The target was a DUF1233 family excisionase from Alkalinema sp. RU_4_3.

Target sequence: MNRDLMRGSEVRALLGISKKTLQRYRDDDWHEGIHYFKPKQQCYYNRPLIEDWIRNHGSDPAAHQRAMEAWLKANQTQKRSRG

Starting nanobody, numbered sequentially along the chain: QVQLQESGGGLVQAGGSLRLSCAASGTSDRFLLMGWYRQAPGKEREFVATINILRDTYYADSVKGRFTISRDNAKNTVYLQMNSLKPEDTAVYYCAVTRRPRGSRGGDFEYWGQGTQVTVSS

All structures and outcomes here were computed, and none was tested by experiment.

## Candidate 1: Arg100

R100Q, in the binder's CDR3, left the predicted likelihood of binding about the same. Arg100 had formed salt bridges with target Asp28 and Asp29 while lying near the like charge of target Arg24. Glutamine made no lasting contact, so relief from repulsion may have offset the lost attraction. The starting design remained the parent, the best design so far.

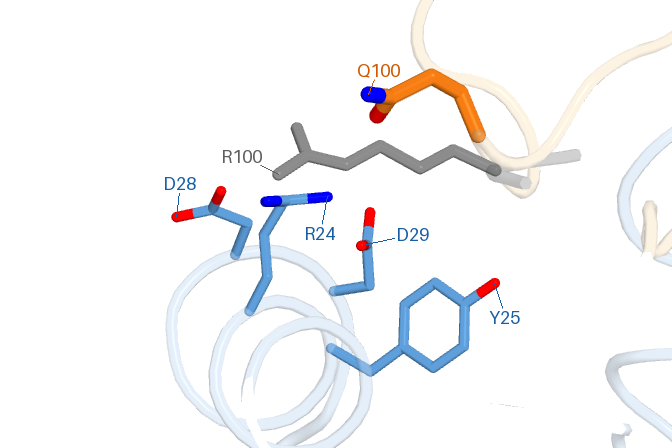
R100Q is shown with the old side chain in gray, the new one in orange, and target Arg24, Tyr25, Asp28 and Asp29 in blue. These views use one predicted model apiece and draw its polar contacts as dashes; only those that persist from model to model count as bonds in the text.

## Candidate 2: Ser28

With S28I in CDR1, the model judged binding about as likely as before. Serine and isoleucine both only grazed target Gly16, so the larger side chain apparently found nothing to bury itself against. The substitution was not kept.

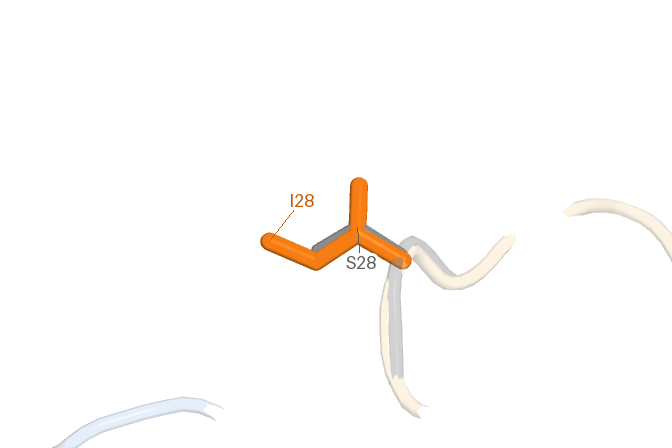
S28I is shown, with no target residue near enough to be drawn.

## Candidate 3: Arg55 and Asp56

R55G and D56S together made binding far less likely, by the model. In CDR2, the binder's Arg55 had no stable target contact, whereas Asp56 lay against the target's Arg55 in a salt bridge. The candidate could not be placed reliably. Losing the charge pair was a plausible cause, although glycine might also have loosened the loop.

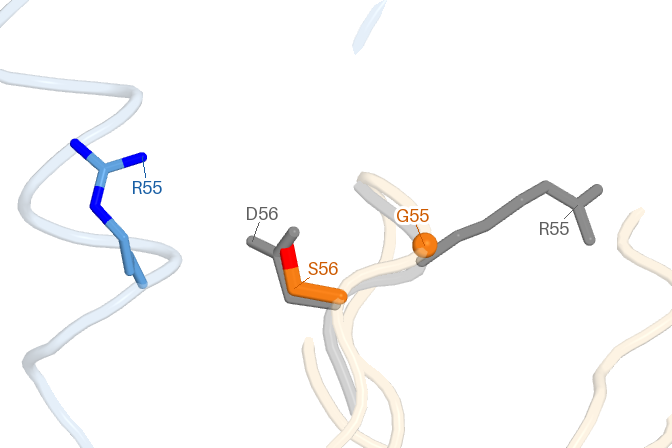
R55G and D56S are shown with target Arg55.

## Candidate 4: Arg30 and Leu54

The candidate carrying R30H and L54V was predicted to be less likely to bind. The parent's Arg30 rested on target Gly16, their backbones hydrogen-bonded, and its Leu54 fitted against target Glu51, Ile54 and Arg55. Valine may have been too short for that surface, but no dependable complex emerged, and either substitution could have been responsible.

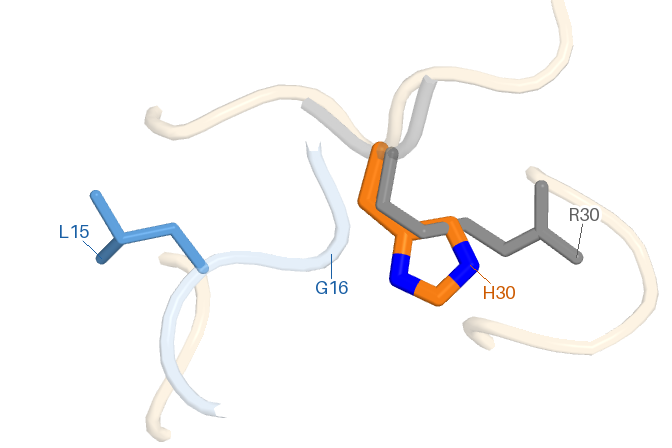
R30H is shown beside target Leu15 and Gly16.

## Candidate 5: Ser28 and Ile53

Combining S28G with I53E lowered the modelled likelihood of binding and left the binder's position uncertain. Ser28 had only brushed target Gly16, but Ile53 in CDR2 had nestled against target Leu15 and Ile54. Burying a carboxylate among hydrocarbon side chains is costly, which made glutamate the likelier cause.

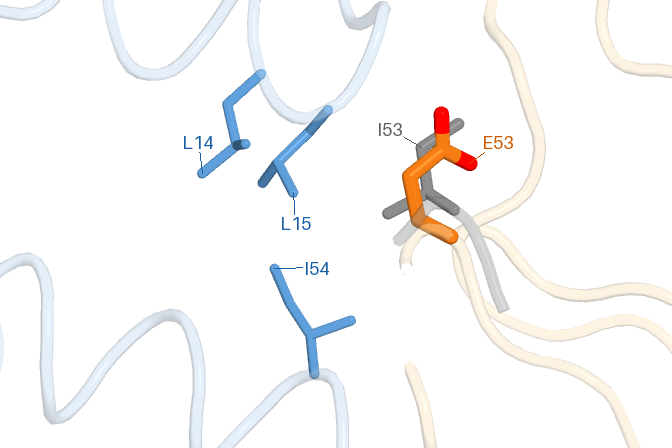
I53E is shown with target Leu14, Leu15 and Ile54.

## Candidate 6: Ile53 and Asp56

Binding became far less likely in the model with I53Y and D56S, and no trustworthy arrangement was found. Tyrosine may have been too bulky for the place Ile53 held against target Leu15 and Ile54. Serine also removed the charge that paired with target Arg55, so the effects could not be separated.

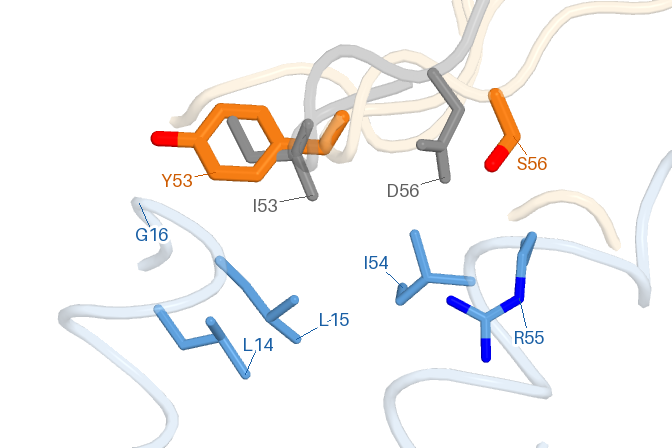
I53Y and D56S are shown with target Leu14, Leu15, Gly16, Ile54 and Arg55.

## Candidate 7: Leu32 and Asp56

L32N with D56S gave a candidate that the model found far less likely to bind. Leu32 in CDR1 had occupied a hydrophobic patch formed by target Leu15, Tyr25 and Trp53, a poor setting for a polar amide. This was a likely penalty alongside the missing Asp56 salt bridge, though the complex was too uncertain to inspect. The parent was still the starting design.

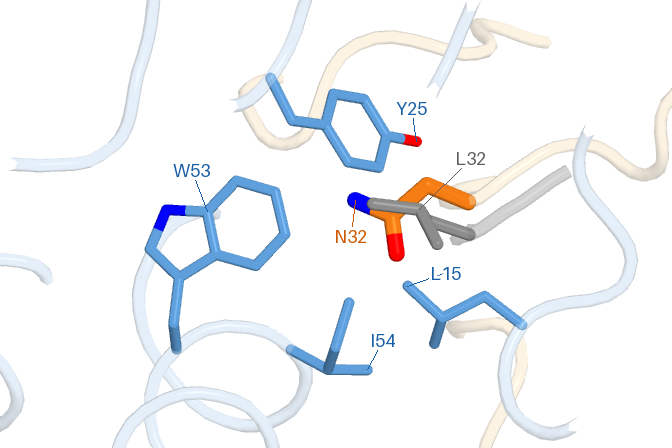
L32N is shown with target Leu15, Tyr25, Trp53 and Ile54.

## Candidate 8: Gly103

G103N, in CDR3, made the nanobody more likely to bind, by the model. Glycine had made no persistent contact, while asparagine reached target Ser59. Extending the interface there seemed to outweigh the loss of contact between binder Leu32 and target Leu15. This candidate became the parent.

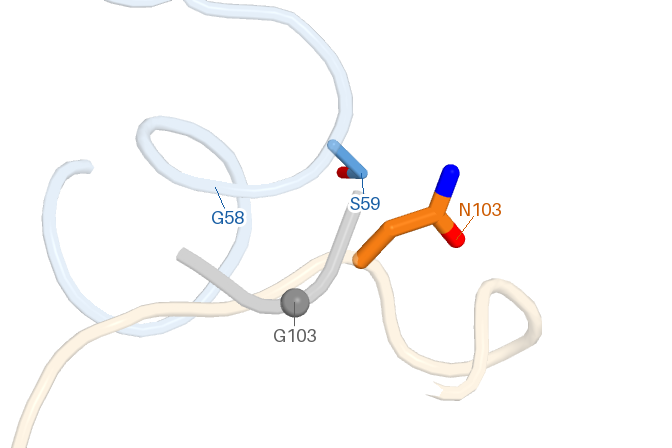
G103N is shown near target Gly58 and Ser59, with the old binder laid onto the new pose.

## Candidate 9: Leu32 and Ser104

The predicted likelihood of binding rose with L32I and S104I. In this parent, Leu32 touched target Tyr25, Trp53 and Ile54; isoleucine stayed in the hydrophobic patch but exchanged Tyr25 for Leu15. Ser104 had held no steady contact, whereas Ile104 lay against target Gly58 and hydrogen-bonded to it, backbone to backbone. Binder Arg100 also settled against target Asp29. Either substitution could have supplied the gain, and both were carried forward.

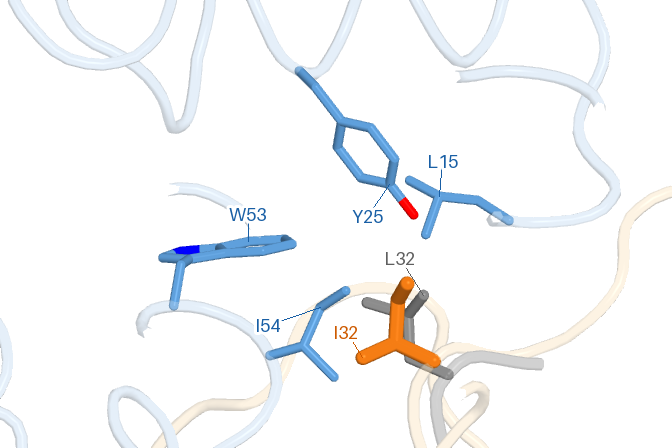
L32I is shown with target Leu15, Tyr25, Trp53 and Ile54.

## Candidate 10: Ile32 and Tyr58

After I32P and Y58H, the design was less likely to bind, according to the model. Proline kept Ile32's contact with target Ile54 but no longer reached Leu15 or Trp53. At CDR2 position 58, both rings merely skimmed target Arg55. Elsewhere, binder Ile104 gained contact with target Ser59, and binder Asp29 stopped resting on target Thr21. Poorer coverage of the hydrophobic patch seemed the best explanation.

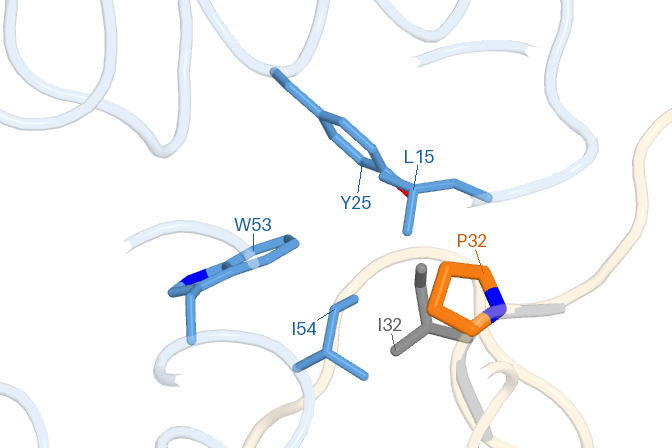
I32P is shown with target Leu15, Tyr25, Trp53 and Ile54.

## Candidate 11: Arg100 and Ile104

The model rated the candidate with R100N and I104L far less likely to bind. Asn100 gave up arginine's salt bridge and close fit with target Asp29, making only glancing contact with that residue and Tyr25. Leu104 retained the backbone hydrogen bond to target Gly58 but lost the packing. Binder Asp29 also eased away from target Thr21, while Asp56 drew closer to target Arg55. Since R100Q had been tolerated earlier, the lost charge alone was a doubtful explanation.

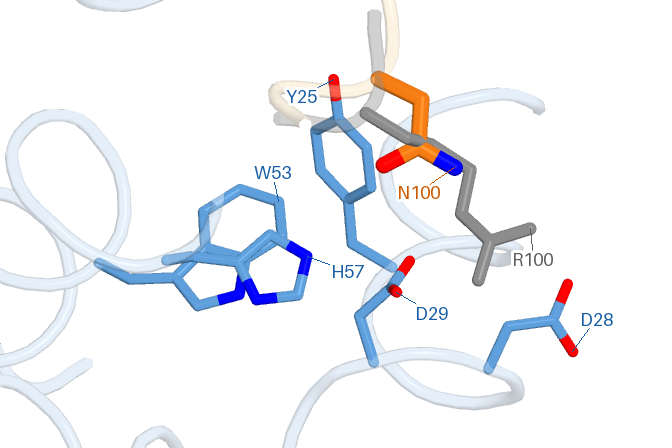
R100N is shown with target Tyr25, Asp28, Asp29, Trp53 and His57.

## Candidate 12: Leu54

L54T alone made binding far less likely in the prediction. The binder's Leu54 had spanned target Leu14, Glu51, Ile54 and Arg55, and with threonine the model could not settle on a complex. A shorter, more polar side chain probably could not cover the same nonpolar surface. The parent remained candidate 9.

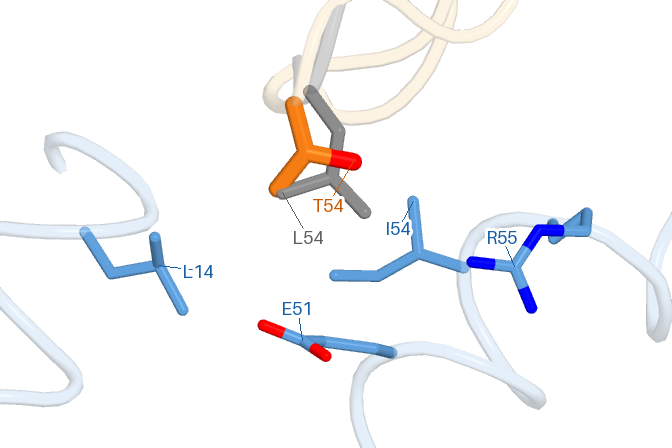
L54T is shown with target Leu14, Glu51, Ile54 and Arg55.

## Candidate 13: Ile53 and Thr98

I53V and T98S yielded a design more likely to bind, by the model. Valine preserved isoleucine's contacts with target Leu15 and Ile54, and neither residue at CDR3 position 98 engaged the target steadily. The differences lay elsewhere: binder Arg30 reached target Leu15 and Ile32 reached target Tyr25, while binder Asp29 lost its packing against target Thr21. The smaller side chains may have let the loops settle differently. Both entered the new parent.

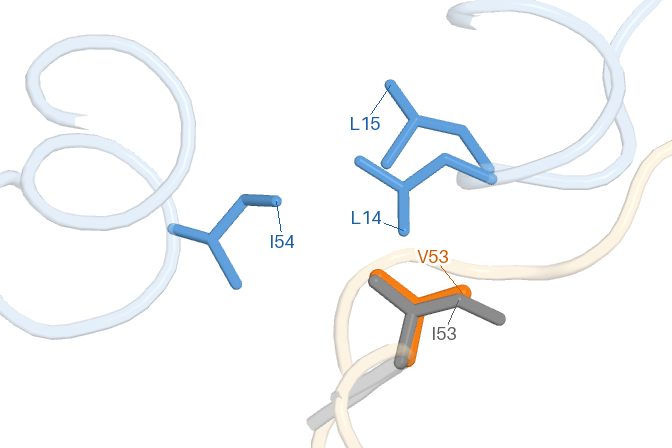
I53V is shown with target Leu14, Leu15 and Ile54.

## Candidate 14: Val53 and Asn103

V53I with N103S scarcely changed the modelled likelihood of binding. Isoleucine met target Leu15 and Ile54 as valine had. Ser103 kept asparagine's backbone hydrogen bond to target Gly58 but no longer leaned on Ser59. The contact of binder Arg30 with target Leu15 and the hydrogen bond from the Ile104 backbone to target Ser59 also disappeared, at no evident net cost. The parent was retained.

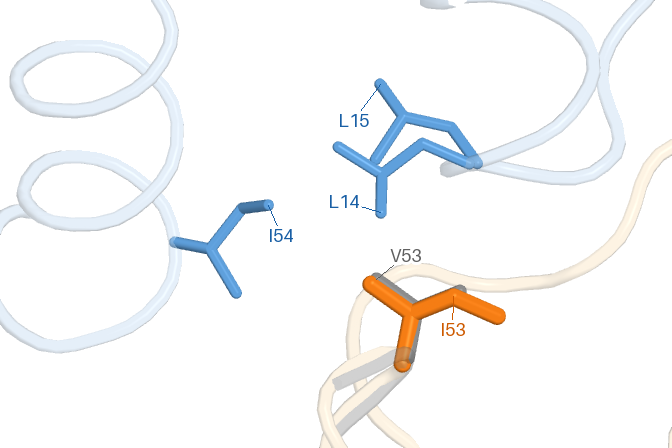
V53I is shown with target Leu14, Leu15 and Ile54.

## Candidate 15: Asp29 and Arg30

With D29W and R30Y in CDR1, binding was predicted to be less likely. The binder's Asp29 had touched target Ile17 and hydrogen-bonded to Thr21 and the Ser18 backbone. Tryptophan lay across Ile17 and Ser18 without those bonds. Tyr30 preserved arginine's interactions with target Gly16 but lost Leu15, and binder Ile32 lost target Tyr25. Aromatic bulk appeared a poor exchange for the polar contacts, though neither substitution was tried alone.

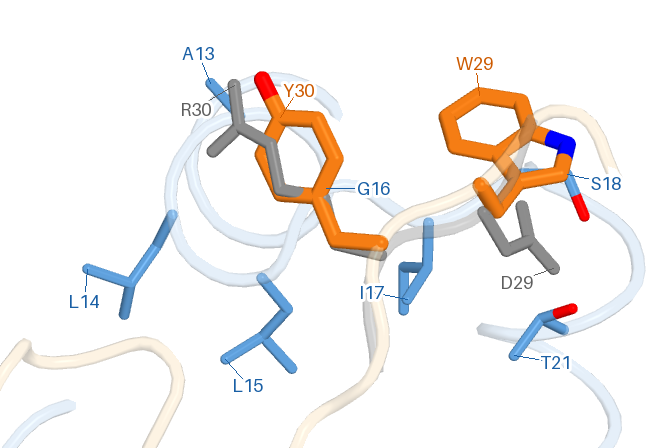
D29W and R30Y are shown with target residues Ala13 through Ser18 and Thr21.

## Candidate 16: Ser28 and Arg100

The pair S28R and R100I was about as likely to bind as the parent, by the model. Arg28, like serine, hardly met target Gly16. Ile100 abandoned the salt bridge to target Asp29 and lay against Trp53 instead, while binder Pro101 gained contact with target Ile54. Hydrophobic contact may have compensated for the charge pair. Neither substitution was adopted.

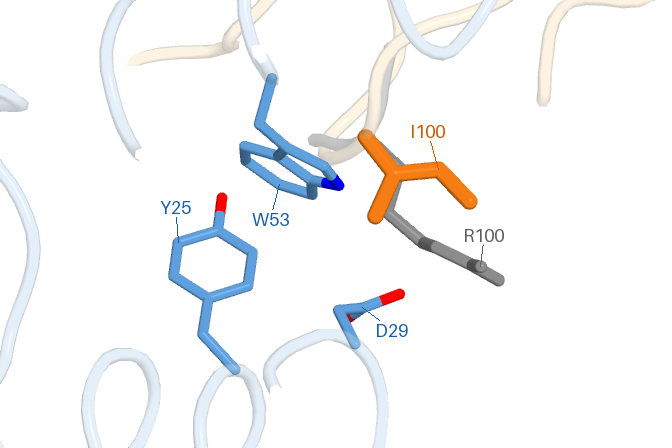
R100I is shown with target Tyr25, Asp29 and Trp53.

## Candidate 17: Leu54

Under L54E, the predicted likelihood of binding fell sharply, and no reliable complex was obtained. Glutamate would have put a charge where leucine met target Leu14 and Ile54, close to the like charge of Glu51. Any attraction to target Arg55 was apparently insufficient. As with threonine, the result pointed to a need for nonpolar bulk.

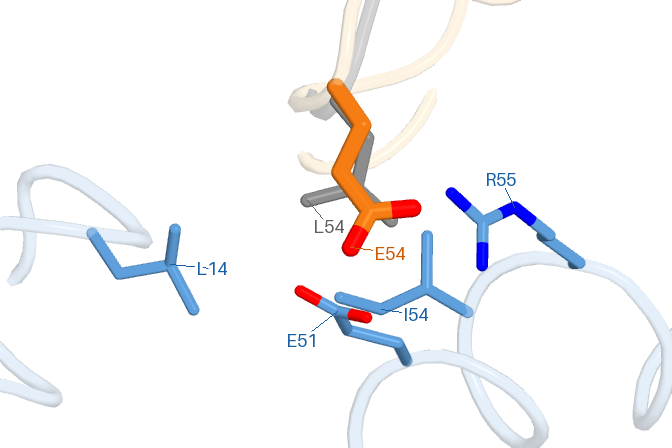
L54E is shown with target Leu14, Glu51, Ile54 and Arg55, the variant laid onto the earlier design's pose.

## Candidate 18: Arg30 and Asp56

R30L and D56N left the nanobody far less likely to bind, in the model's estimate. Leu30 maintained the backbone hydrogen bond and packing with target Gly16 but lost Leu15. Asn56 still touched target Arg55 but could not form a salt bridge. Binder Leu54 also slipped from target Leu14 and Arg55, and Arg100 no longer fitted closely against target Asp29. The missing charge may have unsettled CDR2, though R30L could have contributed.

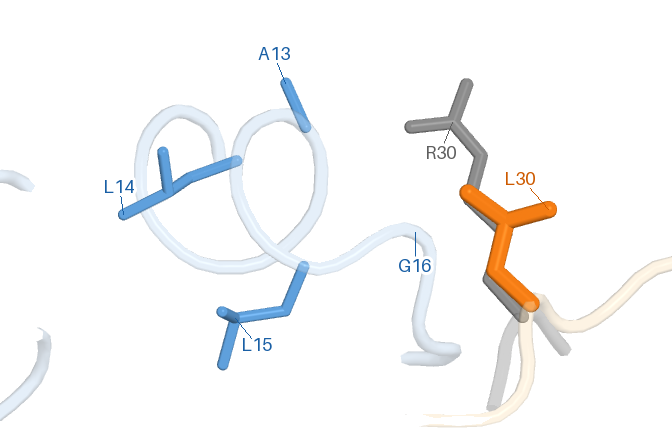
R30L is shown with target Ala13, Leu14, Leu15 and Gly16.

## The final design

Candidate 13 was the best overall, carrying L32I, I53V, T98S, G103N and S104I. The model placed it confidently and found it far more likely to bind than the starting nanobody.

Final sequence: QVQLQESGGGLVQAGGSLRLSCAASGTSDRFILMGWYRQAPGKEREFVATINVLRDTYYADSVKGRFTISRDNAKNTVYLQMNSLKPEDTAVYYCAVSRRPRNIRGGDFEYWGQGTQVTVSS

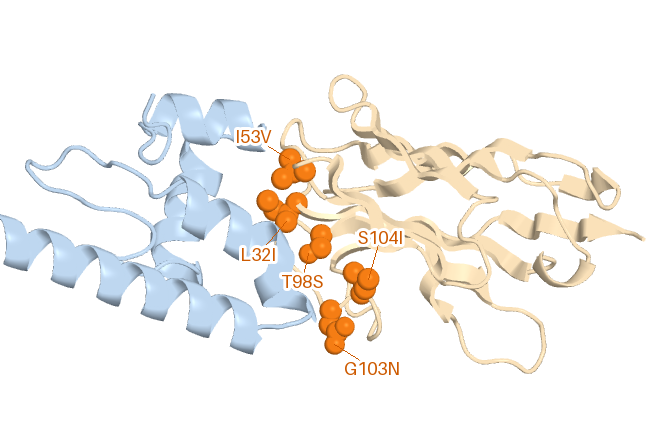
The final complex is shown with the target in pale blue, the binder in pale orange, and side chains that differ from the start as orange spheres.

## What the target wanted

The predictions favored aliphatic side chains against the hydrophobic surface around target Leu14, Leu15, Tyr25, Trp53 and Ile54: isoleucine or leucine at binder position 32, valine or isoleucine at 53, and leucine at 54. Position 54 gave the clearest evidence, since threonine and glutamate each caused a large predicted loss on their own. Candidates with asparagine or proline at 32, or glutamate or tyrosine at 53, also fared worse, though each carried another substitution.

Around this core, the model favored keeping binder Asp56 opposite target Arg55. Every candidate lacking it was far less likely to bind, although it was never replaced alone. In CDR1, the preferred arrangement had a small hydrogen-bonding side chain, Asp29, facing target Ser18 and Thr21, with Arg30 along target Leu15 and Gly16.

In CDR3, the predictions favored reaching target Gly58 and Ser59, largely through backbone hydrogen bonds, with asparagine or serine at 103 and isoleucine at 104. Position 100 accepted arginine, glutamine or isoleucine, though asparagine paired with Leu104 fared badly, and position 28 offered little to gain. The changes the model most consistently disfavored were those that shortened Leu54, brought polarity into the hydrophobic core, or removed the charge of Asp56.